Shaping a minibinder for an archaeal oxidase-family protein

The target is a pyridoxamine 5'-phosphate oxidase family protein from a Thorarchaeota archaeon.

Target sequence: MTEERVADGQRLVDIEAELRDRLMKLVENQLVGVLSTTSEGEPYSCLVSFWFTENLENLVFATKRARLKYRKMMQNPNVSLIIDDRKNRPDDFQRVISATVMGTARDTEGELRKRYMEALLERHPYLSEFVRAPDTAIIEVSVKRIYIVADFEDVTTVTPGRDNS

The site spans strands carrying V32, V34, L47 and D84, together with nearby loops and helices bearing L31, R67, K69, Y126 and F130. The binder is a 63-residue helical protein that faces it mainly with helices 3 and 4.

Starting binder: MTDEEIKERVKEIEGEFSGEELIEALKKLIKENDAEAVYDALVELGAENPLELMQEVLRAMMQ

Co-folded model of the target and the binder:
């Protein structure tokens, strides 16, 4: 009926430990994900190289400000990202995991931008020229929810904790 | 290179190479140019499994 009746997802610390470990390995091992944006009713999907904070509260990637994805995110900050370890091989069929990250995007500035840029460069040293370019934005996605799909049809929703005290 | 030149080069690479040769050619292109432009070109040209391909290319670049 209304969206207000949808139950919140579990906290990361409250999901099954094996699933949490698989999620952490997924985000650690995968370098590229699919970003989806929308603006004026028109969706757009593309590839981004990302870095995820250890608490999964924020996901970071770089993009040039002249790109369509940047314009769309500045017009509508609601984004999703898919991170997937599937290979097109039949023997991977039973132990696959993917995550759909839902959140809001913003351009970063100042010390936060510098800190995120350093993290991106540590993870993706081969992208240094692109990441350091002055026309490159360092985008922070503030994570709202993560939908985890494991072993086909098993879906778990996680809401990362930002301040539970 | 310009974004359009990169896109044309990606098209040539995909038409001429497969397997490990494809990965090495894309690796060189990313190393010399704007990686985001290469990502965008693969998607725009309809590359088969561009997410998996780019994951393999980036892993090869880390070695």
């Amino acid at each position: 009926m209304t969206e207000e009746r949808v139950a919140d997802g579990q906290r990361l610390v409250d999901i099954e430990a094996e699933l949490r470990d698989r999620l952490m390995k997924l985000v650690e091992n995968q370098l590229v994900g699919v970003l989806s944006t929308t603006s004026e009713g028109e969706p757009y999907s593309c590839l981004v190289s990302f870095w995820f904070t250890e608490n999964l509260e924020n996901l970071v990637f770089a993009t040039k400000r002249a790109r369509l994805k940047y314009r769309k995110m500045m017009q509508n900050p609601n984004v999703s990202l898919i991170i997937d370890d599937r290979k097109n091989r039949p023997d991977d069929f039973q132990r696959v995991i993917s995550a759909t990250v839902m959140g809001t995007a913003r351009d970063t500035e100042g010390e936060l931008r510098k800190r995120y840029m350093e993290a991106l460069l540590e993870r993706h040293p081969y992208l240094s020229e692109f990441v350091r370019a002055p026309d490159t934005a360092i985008i922070e996605v503030s994570v709202k929810r993560i939908y985890i799909v494991a072993d086909f049809e098993d879906v778990t929703t996680v809401t990362p904790g930002r301040d539970n005290s | 290179m310009t974004d359009e030149e990169i896109k044309e080069r990606v098209k040539e690479i995909e038409g001429e190479f497969s397997g490990e040769e494809l990965i090495e050619a894309l690796k060189k292109l990313i190393k010399e140019n704007d990686a985001e432009a290469v990502y965008d070109a693969l998607v725009e040209l309809g590359a088969e499994n561009p997410l998996e391909l780019m994951q393999e290319v980036l892993r090869a670049m880390m070695q």

Nothing here is measured: all structures and outcomes are computed predictions. Each design is compared with the baseline, the best so far. Swaps always refer to binder residues.

How does L51M + L58Y affect binding? Result: predicted strength falls sharply. In helix 4, L51 sits against target V32, G33, V34 and L47, and L58 against L31, V32 and Y126. Tyrosine may crowd its spot, but the new complex is too uncertain to say.

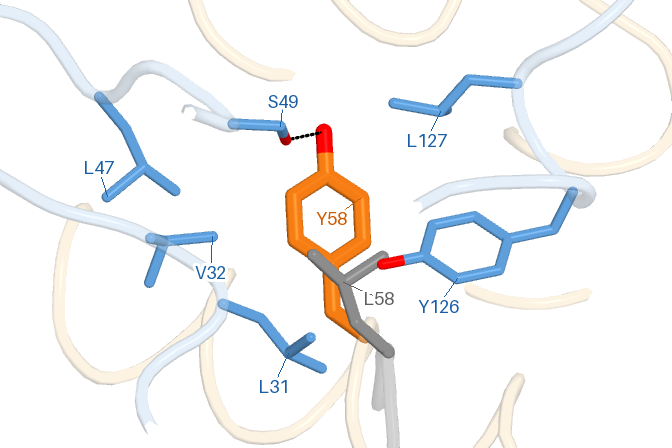
L58Y near target L31, V32 and Y126, with the old side chain gray, the new one orange and target residues blue. Dashes in these pictures mark polar contacts in a single prediction; the text goes by what most predictions agree on, which may be fewer bonds.

What's the verdict on K27E + Y39L + N49K + P50D? Result: unfavorable, with much weaker binding predicted. Y39, in helix 3, touches target L47 and hydrogen-bonds to S49, while loop residue N49 bonds to target N88. K27 and P50 make little or no contact. With no reliable placement for this design, the cause stays open.

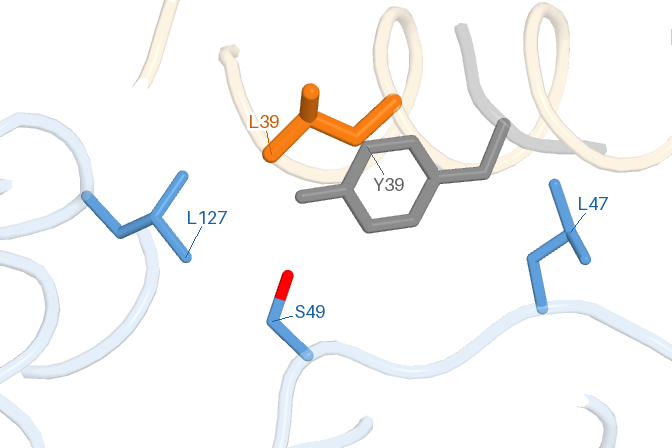
Y39L overlaid on the baseline pose, near target L47, S49 and L127.

Is binding better after A37L + E52N + R59Q + M62S? Result: no, it is modelled as far worse, with no dependable docking. E52 meets target K87 and the N88 backbone, and M62 covers L31 and Y126; A37 and R59 only graze the target. Shortening the two better-connected side chains may cost useful contact.

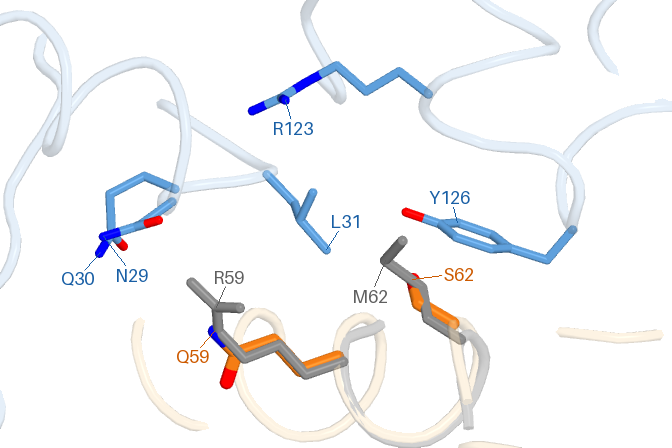
M62S and R59Q near target N29, Q30, L31 and Y126.

Does E36H + P50K + Q55F + M62L favor binding or disfavor it? Result: the prediction strongly disfavors it, and the fit is unresolved. E36, in helix 3, forms salt bridges with target R67 and K69 and hydrogen bonds with T63 and the K64 backbone. Q55, in helix 4, bonds to the backbone of target N29, L31 and V32. Histidine lacks the negative charge, and phenylalanine's side chain cannot make those bonds.

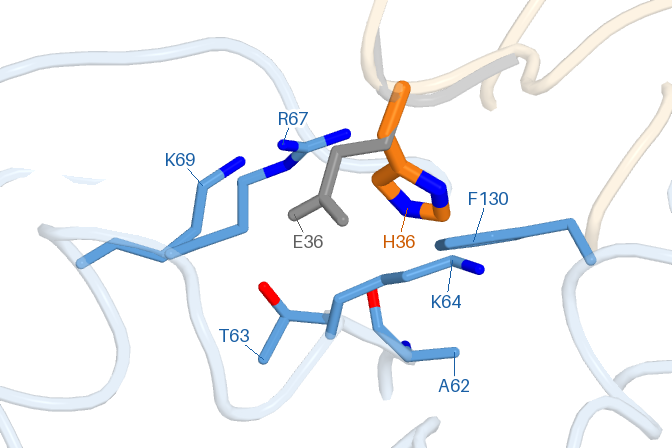
E36H overlaid on the baseline pose, among target T63, K64, R67 and K69.

What is the impact of D3R + Y39M? Result: predicted binding strength increases, making this the new baseline. M39 keeps the contact with target L47 but gives up the S49 hydrogen bond. R3, in helix 1, trades a salt bridge for contact with the like-charged target R67, and E52 loses its bond to target N88. These contacts don't explain the gain.

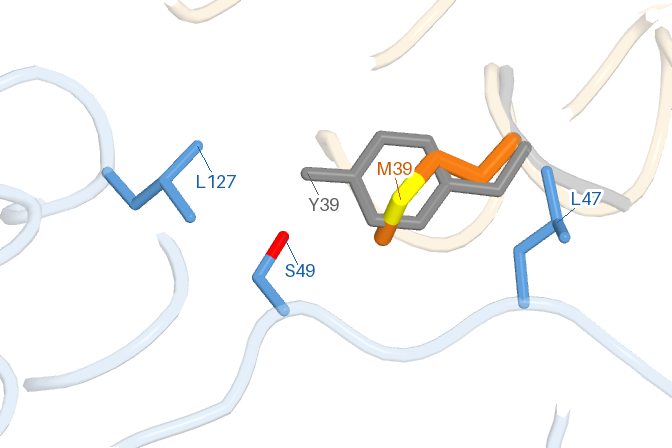
Y39M beside target L47, S49 and L127.

How does E32T + D40K fare? Result: unfavorably, with far weaker binding expected and no trustworthy pose. E32 only brushes target E129, but D40, in helix 3, pairs with target R67 and K69. Lysine there would plausibly turn attraction into repulsion.

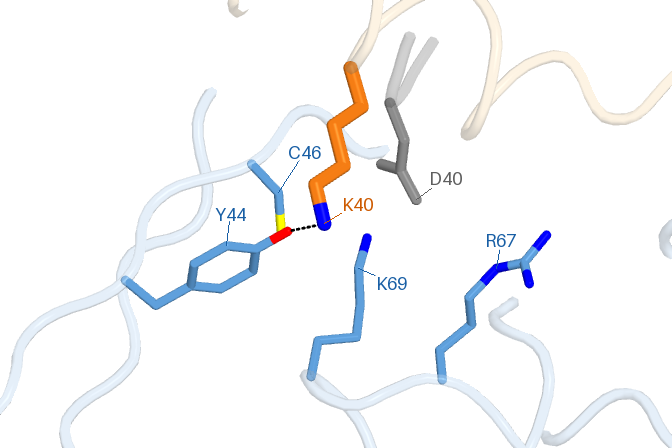
D40K near target R67 and K69.

Does binding improve with R3D + M39Y + M54V + Q55N? Result: no, the prediction is much worse, and the binder's position is uncertain. Two swaps undo the baseline's changes. Valine shortens M54, which rests on target L47, and asparagine may not reach the target backbone that Q55 bonds to.

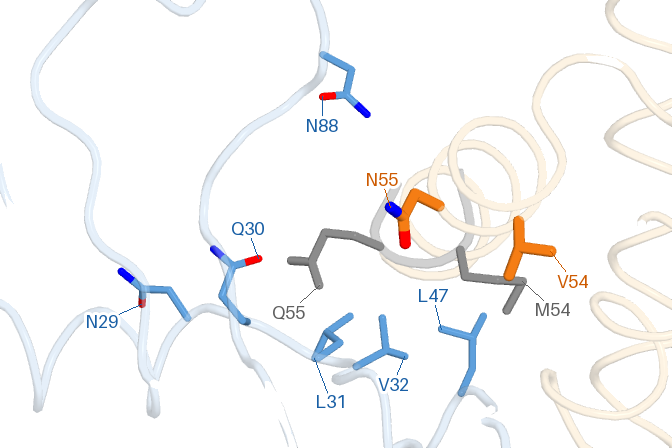
Q55N and M54V near target N29, Q30, L31, V32 and L47.

Does D34P + A35V + E36D + L58K help or hurt? Result: it hurts badly in the model, which finds no convincing arrangement. Proline removes loop residue D34's salt bridge to target R67, valine enlarges the peripheral A35, and aspartate shortens E36. Lysine brings charge to L58's greasy spot by target L31, V32 and Y126. Any of these could contribute.

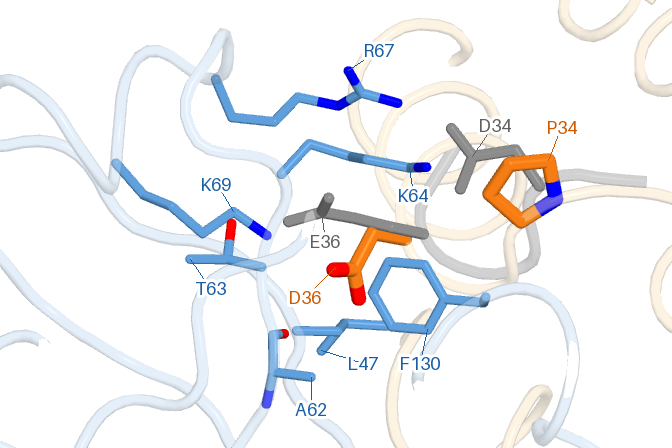
E36D and D34P overlaid on the baseline pose, near target T63, R67, K69 and F130.

What does E36M + A37D + N49L + R59F do to binding? Result: computed strength drops steeply, leaving the geometry in doubt. A37, N49 and R59 have little contact to lose. Suspicion falls on E36M, since methionine cannot replace the salt bridges to target R67 and K69.

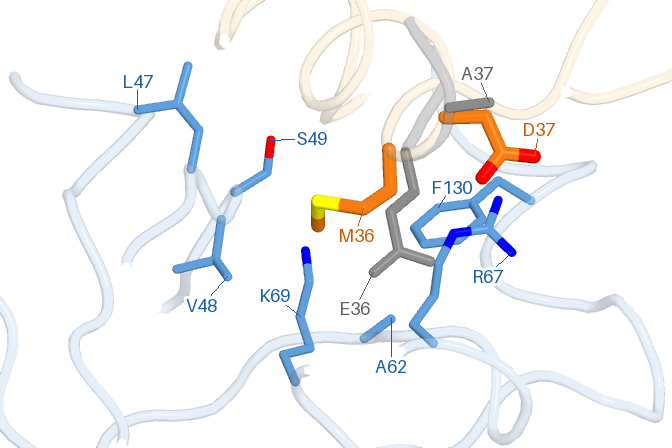
E36M and A37D overlaid on the baseline pose, near target R67, K69 and F130.

What's the verdict on D40Y + P50F? Result: unfavorable, with much weaker predicted binding and no settled pose. D40 again loses the charge that complements target R67 and K69. Replacing P50, which skims target L47, could also disturb the start of helix 4.

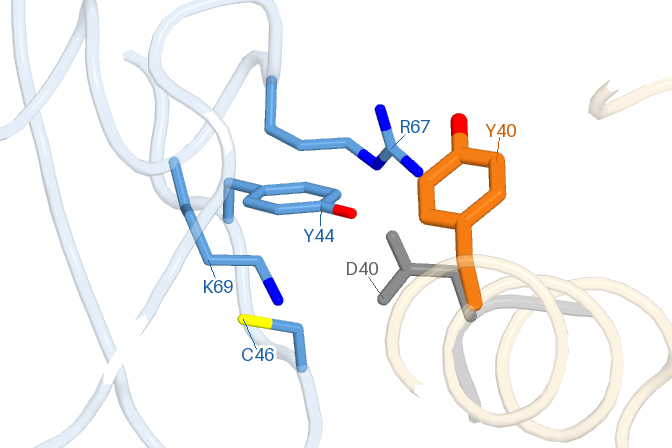
D40Y overlaid on the baseline pose, near target Y44, C46, R67 and K69.

Is binding better after A35S + M61R? Result: no, it is predicted to be worse. S35 grazes target L127 and F130 just as alanine does. R61 loses methionine's contact with target Y126, and neighbors L58 and M62 let go of target L31. The end of helix 4 seems to prefer a nonpolar face.

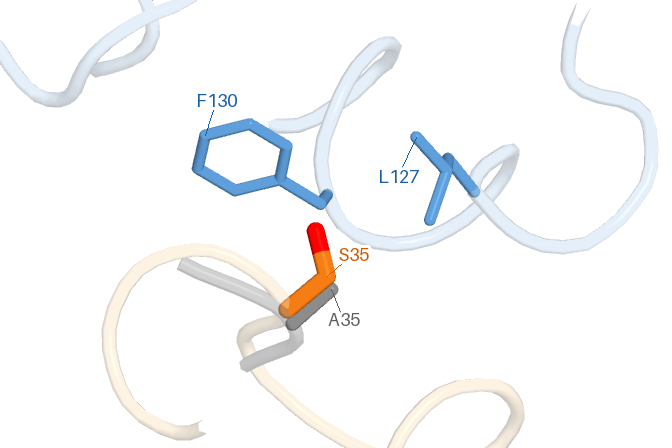
A35S beside target L127 and F130.

Does R3S + L51R favor binding or disfavor it? Result: the prediction favors it, and both swaps join the baseline. S3 replaces a like-charge encounter with a hydrogen bond to target R67. R51 keeps leucine's contacts with target V32, V34 and L47, adding a salt bridge to D84 and hydrogen bonds to Q30 and the D84 and R86 backbone. Arginine's long stem and charged tip appear to suit this mixed surface, though the credit may be shared.

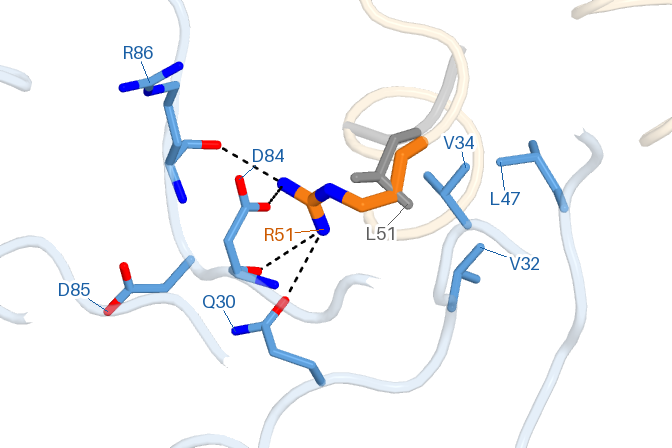
L51R among target Q30, V32, V34, L47, D84 and R86.

How does D34N + E36D affect binding? Result: predicted strength decreases. N34 settles closer to target K64 and F130. D36 retains the bonds to target T63, K64 and K69 but no longer touches R67. Shorter reach, or less negative charge beside this basic patch, may be responsible.

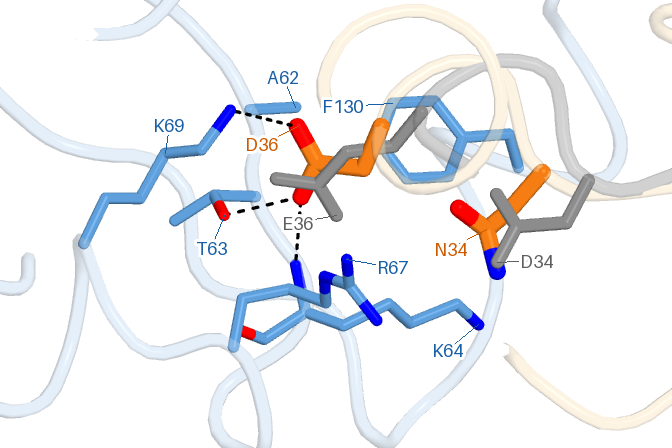
E36D and D34N near target T63, K64, R67, K69 and F130.

How does M39Y + M62A fare? Result: unfavorably, with far weaker binding modelled. Y39 regains its hydrogen bond to target S49, while A62 only skims Y126, and M54 loses touch with target V32. An extra hydrogen bond is no guarantee of a better prediction.

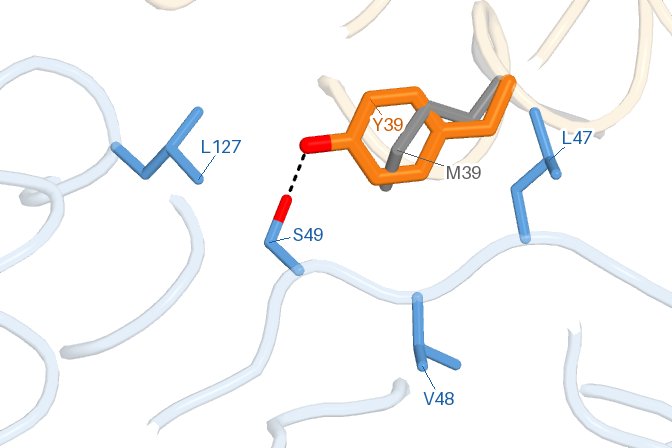
M39Y beside target L47, V48, S49 and L127.

Does binding improve with E16N + R51E + Q55M + A60Q? Result: no, it is expected to be much worse, and no clear pose emerges. E16 and A60 have no lasting target contact. Glutamate at 51 would face the negative target D84, and methionine at 55 would forfeit glutamine's bonds to the target backbone.

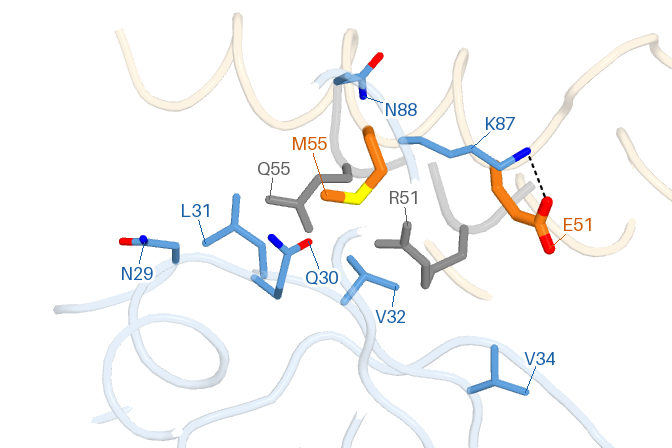
R51E and Q55M near target N29, Q30, L31, V32 and V34.

Does E14L + M39F + M54L + M62A help or hurt? Result: it helps in the prediction, and all four swaps are kept. F39 shifts its contact from target L47 to L127, L54 holds on to V32 and L47, and A62 still meets Y126. L14 stays off the interface, and S3 loses its bond to target R67. Since M62A appears here too, tyrosine at 39 looks the likelier cause of the M39Y + M62A loss, although no swap is tested alone.

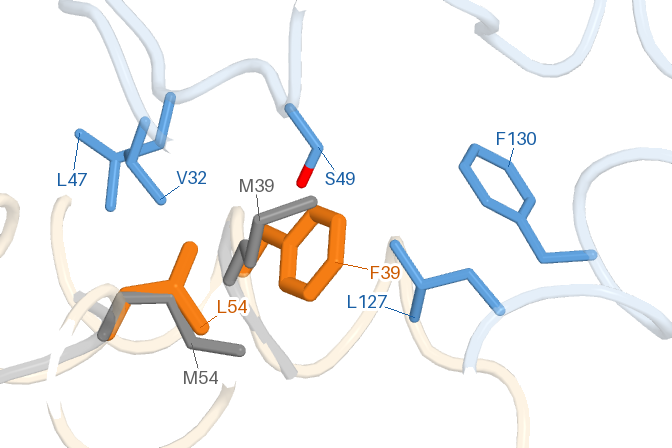
M39F and M54L near target V32, L47, L127 and F130.

This design is the best overall. It carries D3S + E14L + Y39F + L51R + M54L + M62A relative to the start, is predicted to bind far better, and has a confidently modelled interface.

Final binder: MTSEEIKERVKEILGEFSGEELIEALKKLIKENDAEAVFDALVELGAENPRELLQEVLRAMAQ

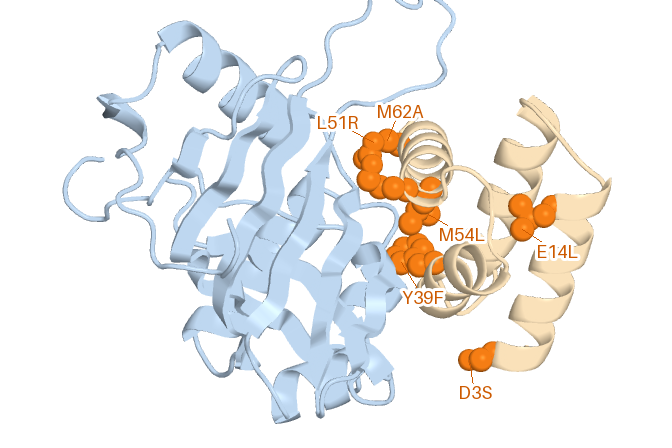
The whole final complex, with the target pale blue, the binder pale orange and side chains that differ from the start as orange spheres.

So what does this target want? Because the swaps come in groups, each preference is an inference. The predictions favor acidic binder residues at 34, 36 and 40 facing target R67 and K69, with glutamate's reach at 36. They favor arginine at 51, stretching across the nonpolar strands to target D84, and glutamine at 55, bonding to the target backbone at L31 and V32.

Around those anchors they favor nonpolar side chains: phenylalanine or methionine at 39, V43 and L54 over target L47, and L58 and M61 against target Y126, with alanine acceptable at 62. They argue against stripping the acidic cluster, putting an acid at 51, replacing Q55, returning tyrosine to 39, or placing positive charge at 58 or 61.